Working Through Mutations in a Minibinder for a Type III Secretion Chaperone

The target is a type III secretion system chaperone from Comamonadaceae; the sequence shown may be one domain of it.

Target sequence: MCRLLHSYGAQFGAQPEEGPDAARAPIALTIDGQYRIRLRALPRGGIAVQSRLRSLPGPGRERDELLAGVARLACGTMREHAAACVVDERERALWLQQAAPAQSLQDIDDAVGSFTNCLAFWSKAIHTV

Starting design of the binder: DKVLSLYPVTERDNAALREQLRRATAIARAVLAKQRRDNGEEGDPDADIEVRESGRAPGGEVEAVLYVRLDAEHASELHRRLREFFDQ

Every structure and every effect on binding described here was computed, not measured in a laboratory.

Problem: Take the starting design as the reference. I wonder if you could help me understand the effect of D to N at position 38 on how well the binder recognises the target.

Solution: Predicted recognition looks essentially the same, so the reference stays. Binder residue D38, on the first helix, lies against target R44 and forms a salt bridge with it. N38 still rests against R44, but with no charge it cannot keep the salt bridge. Perhaps the remaining contact is enough here, and the ionic pair adds little that the prediction can detect.

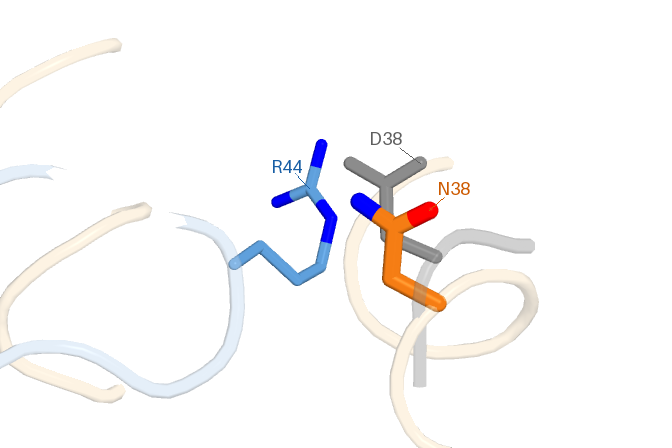
D to N at position 38 of the binder, with target residue R44; the old side chain is gray, the new one orange and the target blue. These views use one predicted model apiece and draw its polar contacts as dashes; the text counts only contacts that most of the models share.

Problem: Does the binder bind the target better with H to N at position 79 and F to A at position 86?

Solution: No, about the same, according to the prediction, and the reference is unchanged. Both residues sit on the binder's second helix. H79 lies against target M78, A82 and A84, and its side chain hydrogen-bonds to the backbone of H81 and A82. N79 keeps only the bond to A82 and the contact with A84. F86 covers target M78, whereas A86 comes only slightly near R79. Since N is also polar, it may preserve the part of the H79 interaction that matters, but the pair was tested together and neither mutation can be judged alone.

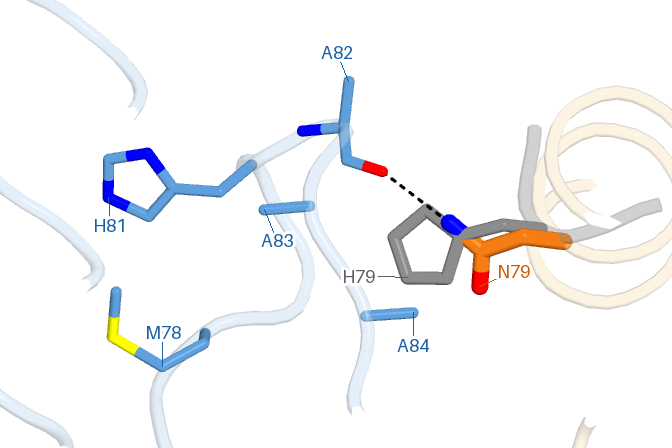
H to N at position 79 of the binder, with target residues M78, H81, A82, A83 and A84.

Problem: Any binding benefit from S to T at position 76?

Solution: No predicted benefit, no harm; the reference stands. S76, on the second helix, touches target A99 and hydrogen-bonds through its side chain to the A99 backbone. T76 does both as well. T carries the same hydroxyl group as S with one extra methyl, which probably explains why so little changes.

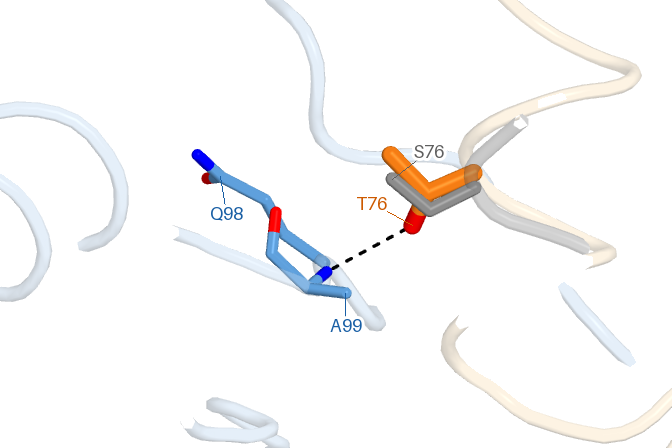
S to T at position 76 of the binder, with target residues Q98 and A99.

Problem: How is the thermodynamic favourability of binding affected by S to L at position 76?

Solution: It is predicted to go down, so the reference is kept. L76 reaches more of the target than S76, touching Q97, Q98 and A99, but it gives up the side-chain hydrogen bond to the A99 backbone. Nearby, the backbone of binder A72 gains a hydrogen bond to Q97, while H79 exchanges its bond to the H81 backbone for one to A83 and leaves A82. A likely reason for the decline is that L, being nonpolar, cannot replace the lost hydrogen bond; the added contacts do not make up for it.

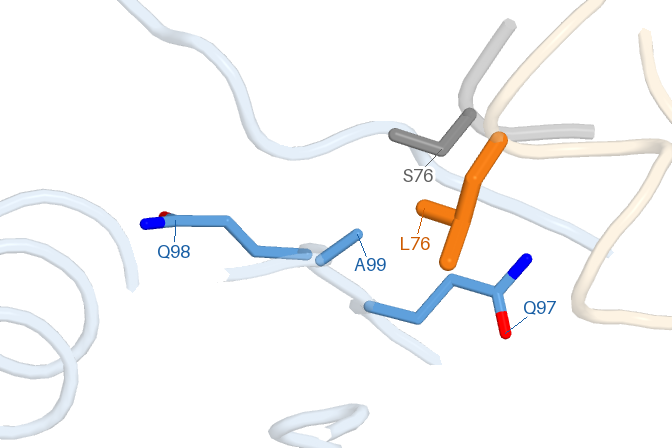
S to L at position 76 of the binder, with target residues Q97, Q98 and A99.

Problem: Briefly: S to L at position 5 and binding?

Solution: Impairs it, the model predicts, and the reference does not move. S5 is on the first strand and has only slight contact with target C85 and V86. L5 settles against V86, yet its neighbours shift: L6 loses its contact with target A71, and H79 loses its hydrogen bond to the H81 backbone. There are gains too, with P8 meeting M78 and E73 meeting L42. The larger side chain may disturb the neighbouring L6, though the contacts alone do not settle the matter.

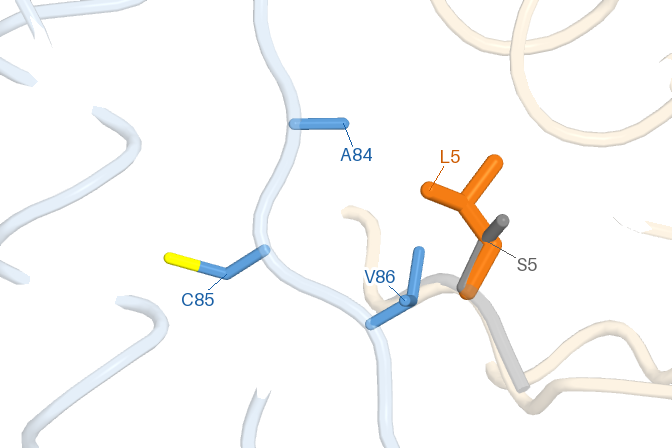
S to L at position 5 of the binder, with target residues A84, C85 and V86.

Problem: I wonder if you could help me understand the effect of V to Y at position 65 together with S to I at position 76 on how well the binder recognises the target.

Solution: Predicted recognition suffers badly, and the reference remains. V65, on the third strand, sits against target A68 and A71; Y65 keeps both contacts and adds a hydrogen bond to R72. I76 touches Q97, Q98 and A99 but loses the bond that S76 makes to the A99 backbone. That loss, of a polar group replaced by a nonpolar one, is a plausible part of the cause. This variant cannot say how much blame belongs to each mutation.

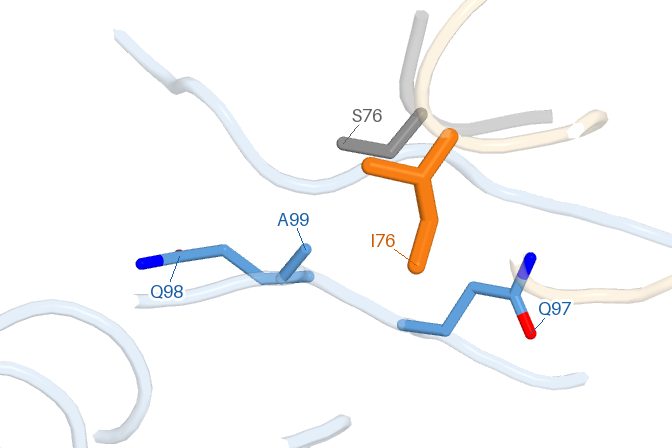
S to I at position 76 of the binder, with target residues Q97, Q98 and A99.

Problem: Does the binder bind the target better with L to Q at position 6 and D to E at position 38?

Solution: No, much worse by prediction, so the reference holds. L6, on the first strand, is surrounded by target L67, V70, A71 and C85. Q6 stays near L67 and A71, with a side-chain hydrogen bond to the L67 backbone, but loses V70 and C85. E38 retains the contact and salt bridge with R44, and its backbone also bonds to R44. The polar Q probably suits this largely nonpolar patch poorly, although the two mutations are not separated here.

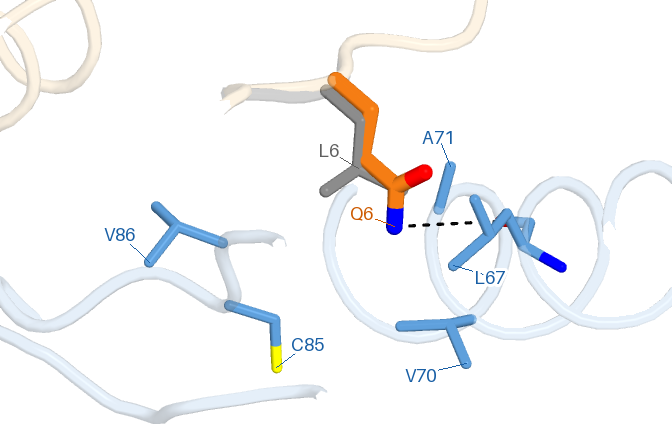
L to Q at position 6 of the binder, with target residues L67, V70, A71, C85 and V86.

Problem: Any binding benefit from R to M at position 52?

Solution: No benefit and no harm are predicted; the reference carries on. R52, on the second strand, forms a salt bridge with target D64. M52, which has no charge, has only a faint contact with that residue. The salt bridge therefore seems to contribute little to predicted binding, perhaps because it stands apart from the nonpolar contacts.

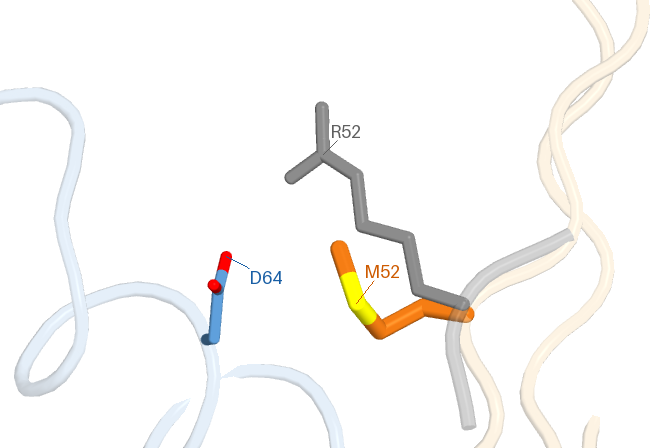
R to M at position 52 of the binder, with target residue D64.

Problem: How is the thermodynamic favourability of binding affected by S to N at position 54 and S to E at position 76?

Solution: It is predicted to go down sharply, and the reference is retained. Position 54, on the second strand, has a slight contact with target A68 before and after. E76 still touches A99 and bonds to its backbone, as S76 does. Elsewhere, H79 loses its bond to the H81 backbone and R83 its bond to the R79 backbone. These losses look too modest to explain so large a drop. The larger, charged E may be hard to accommodate, but the contacts do not show that, and the mutations came as a pair.

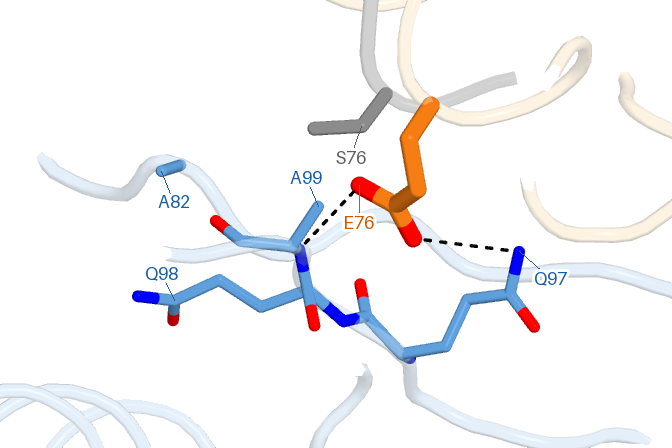
S to E at position 76 of the binder, with target residues A82, Q97, Q98 and A99.

Problem: Briefly: R to K at position 83 and binding?

Solution: No effect is predicted, so the reference is the same as before. R83, on the second helix, lies against target M78 and R79 and bonds through its side chain to both their backbones. K83 keeps both contacts and the bond to R79, but not the one to M78. S76 also loses its bond to the A99 backbone in this model. K is likewise long and positively charged, which may be why it serves about as well.

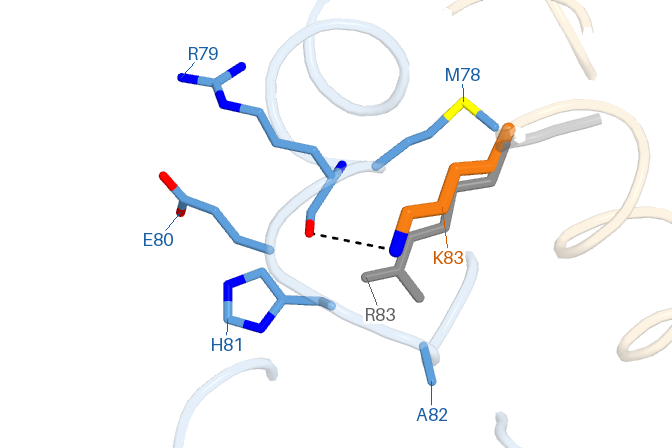
R to K at position 83 of the binder, with target residues M78, R79, E80, H81 and A82.

Problem: I wonder if you could help me understand the effect of S to I at position 76, on its own, on how well the binder recognises the target.

Solution: Predicted recognition suffers badly, and the reference is not replaced. I76 touches target Q97, Q98 and A99, where S76 touches only A99, but the side-chain hydrogen bond to the A99 backbone is gone. As with L, a nonpolar side chain cannot restore that bond, which is a likely reason for the fall. Because this mutation stands alone, it shows that I at position 76 is enough for a large predicted loss without any change at position 65.

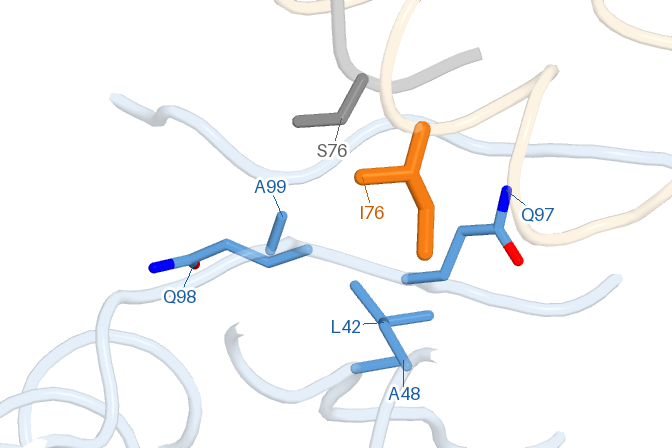
S to I at position 76 of the binder, with target residues L42, A48, Q97, Q98 and A99.

Problem: Does the binder bind the target better with L to F at position 6?

Solution: Yes, better, the prediction says, and this variant becomes the new reference. F6 keeps all the contacts of L6, with target L67, V70, A71 and C85, and extends to V86, V87 and L94. Nearby, L4 gains a contact with E89, while P8 leaves C75 and V65 leaves A71. The larger aromatic ring probably fills more of this nonpolar patch, and the improvement can be assigned to this single mutation.

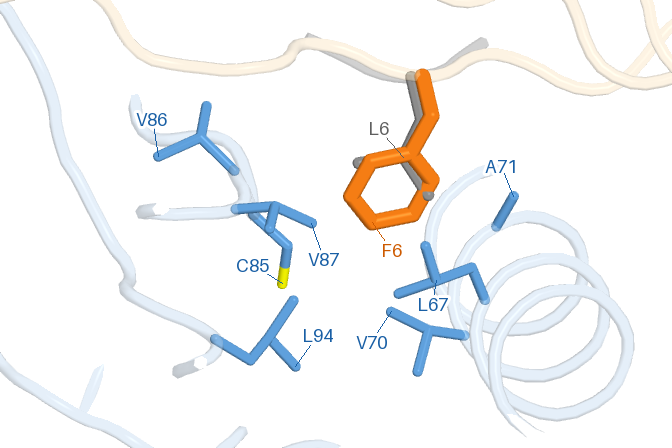
L to F at position 6 of the binder, with target residues L67, V70, A71, C85, V86, V87 and L94.

Problem: Any binding benefit from P to A at position 8 and A to V at position 72, added to the reference with F6?

Solution: Yes, a predicted benefit, and the reference now carries F6, A8 and V72. On the first strand, A8 keeps the contact P8 makes with target A71. On the second helix, A72 only grazes R40, A48, Q97 and A99, whereas V72 rests firmly against Q97. H79 also gains a bond to the A83 backbone, and binder R52 no longer sits close to the like-charged target R63. The bigger nonpolar V may help by making firmer contact, but the two mutations were never tried apart.

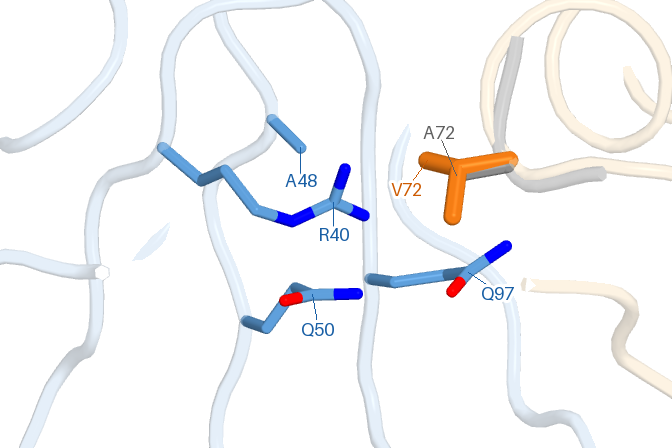
A to V at position 72 of the binder, with target residues R40, A48, Q50 and Q97.

Problem: How is the thermodynamic favourability of binding affected by F to Q at position 6 and D to Q at position 87?

Solution: It is predicted to go down, so the reference keeps F6 and D87. F6 touches seven target residues: L67, V70, A71, C85, V86, V87 and L94. Q6 keeps only A71 and adds a side-chain bond to the C85 backbone. At the end of the second helix, Q87 still touches R79 but loses the salt bridge D87 makes with it. The loss of nonpolar contact around position 6 is the likelier cause, though the pairing leaves some doubt.

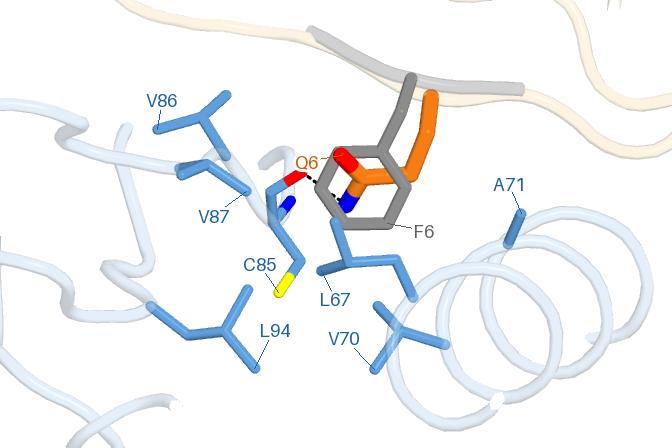
F to Q at position 6 of the binder, with target residues L67, V70, A71, C85, V86, V87 and L94.

Problem: Briefly: E to F at position 63 with S to F at position 76, and binding?

Solution: No effect, by prediction, and the reference is untouched. E63, on the third strand, touches target R72 and forms a salt bridge with it; F63 keeps only the touch. F76 loses the side-chain bond to the A99 backbone but spreads over L42, A48, Q97, Q98 and A99. V72 and H79 lose some contacts, while E73 gains a bond to the R44 backbone. The broad aromatic contact may offset what is lost, but the pair hides the separate effects.

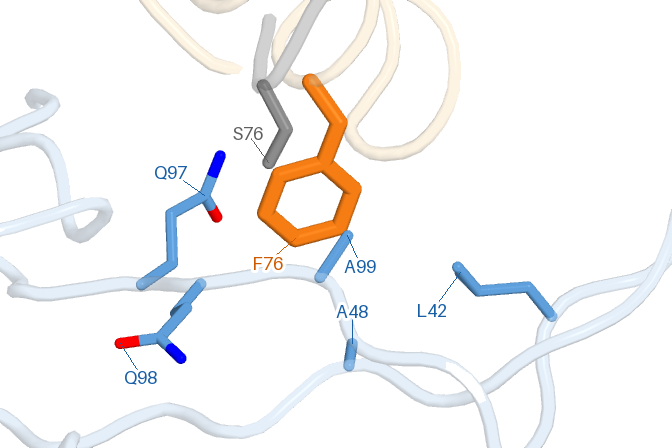
S to F at position 76 of the binder, with target residues L42, A48, Q97, Q98 and A99.

Problem: I wonder if you could help me understand the effect of T to E at position 10 on how well the binder recognises the target.

Solution: Predicted recognition looks essentially the same; the reference does not change. T10, on the first strand, has no steady contact with the target. E10 forms a salt bridge with target R72, as expected for opposite charges. Meanwhile H79 loses its contact with A83 and its bond to the backbone there, and R83 loses its bond to the H81 backbone. Those losses may cancel the gain.

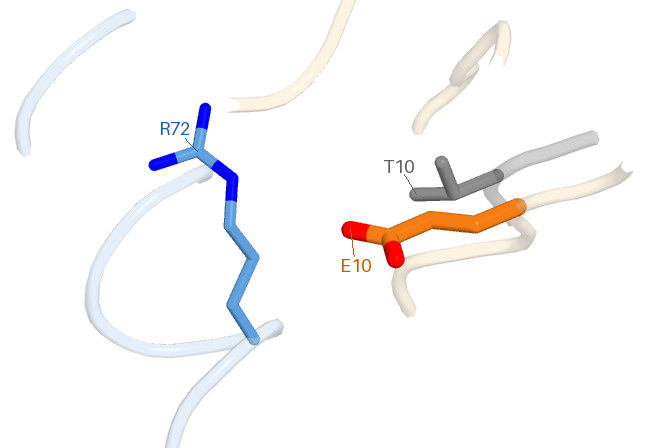
T to E at position 10 of the binder, with target residue R72.

Problem: Does the binder bind the target better with V to F at position 3 and L to M at position 4?

Solution: No, about the same in the prediction, and the reference stays put. Both positions are on the first strand. V3 touches target V86 and Q97; F3 keeps V86, leaves Q97 and reaches V87, D88 and W95. M4 preserves the backbone-to-backbone hydrogen bond with V87 and the contact with E89, but its side chain no longer rests on V87. The larger aromatic surface at position 3 may be balanced by losses elsewhere, including H79's bond to the A83 backbone and R83's to that of H81.

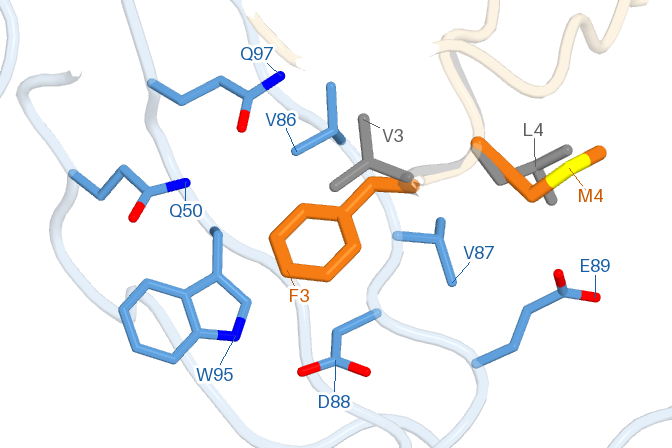
V to F at position 3 and L to M at position 4 of the binder, with target residues Q50, V86, V87, D88, E89, W95 and Q97.

Problem: Any binding benefit from L to W at position 4 and Y to W at position 7?

Solution: No predicted benefit, no harm, and the reference persists. W4 keeps the backbone-to-backbone bond with target V87 but loses the side-chain contacts L4 makes with V87 and E89. W7, like Y7, has only a marginal contact with A71. The salt bridge between binder R69 and target E89 also disappears, as do H79's interactions with A83. The contacts do not explain why these losses cost nothing; the surviving backbone bond may be part of the answer.

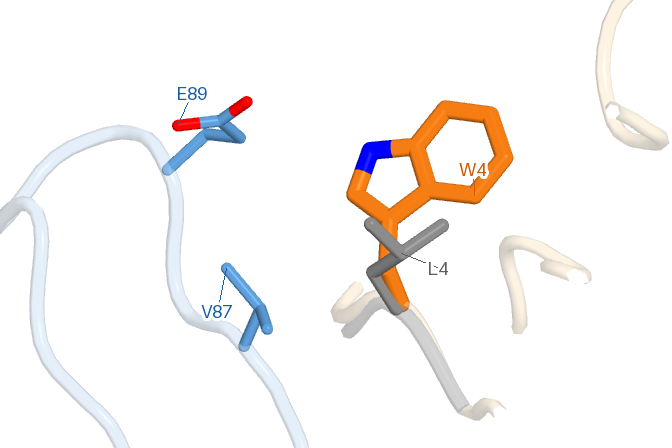
L to W at position 4 of the binder, with target residues V87 and E89.

Problem: How is the thermodynamic favourability of binding affected by E to Y at position 63 and V to M at position 72?

Solution: It is predicted to be unaffected, so the reference still has E63 and V72. Y63 stays against target R72 but, being uncharged, loses the salt bridge. M72 holds on to Q97 and adds A48 and Q50. H79 and R83 each lose a bond to the H81 backbone. The longer nonpolar M may compensate for these losses, but the pair cannot show it.

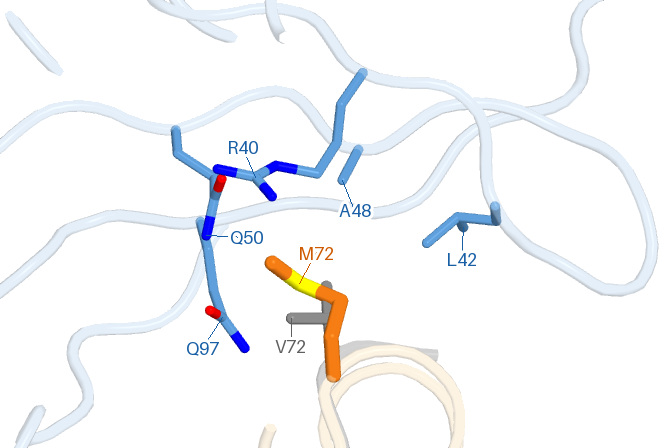
V to M at position 72 of the binder, with target residues R40, L42, A48, Q50 and Q97.

The best design overall is therefore the reference carrying L to F at position 6, P to A at position 8 and A to V at position 72. It is predicted to bind better than the starting design.

Final design of the binder: DKVLSFYAVTERDNAALREQLRRATAIARAVLAKQRRDNGEEGDPDADIEVRESGRAPGGEVEAVLYVRLDVEHASELHRRLREFFDQ

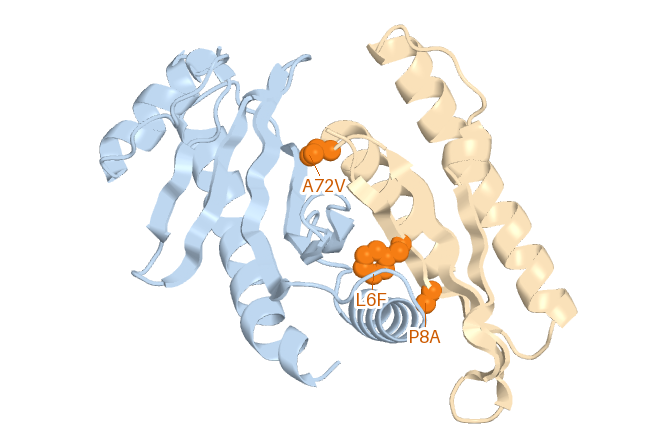
The whole final complex, with the target pale blue, the binder pale orange and the side chains that differ from the start shown as orange spheres.

What does this target want from a binder? The predictions most clearly favor a large nonpolar side chain at position 6, facing target L67, V70, A71, C85, V86, V87 and L94. F is preferred to L there, and both variants with Q fared worse, although each carried a second mutation. Position 76 favors a small side chain with a hydroxyl group, S or T, beside A99. L and I are predicted to hurt on their own, and E did badly in a pair; F was tolerated, but only in a pair and in the later reference, so size alone is not the rule.

Position 72 may favor a modest nonpolar side chain against Q97: V arrived with a gain shared with A8, and M, also paired, made no difference. Position 5 is better left as S than changed to L. At position 4, the backbone bond to V87 survives every change tried, and the side chain seems free to vary.

The charged edge appears more forgiving. Losing the salt bridge from position 38 to R44, or from position 52 to D64, makes no predicted difference, and adding one from position 10 to R72 brings no gain. Position 63 also tolerates aromatic residues, at least in pairs, and K can stand in for R at position 83. The predictions therefore favor filling the nonpolar patch and protecting the polar contact at A99 before adding charges around the rim.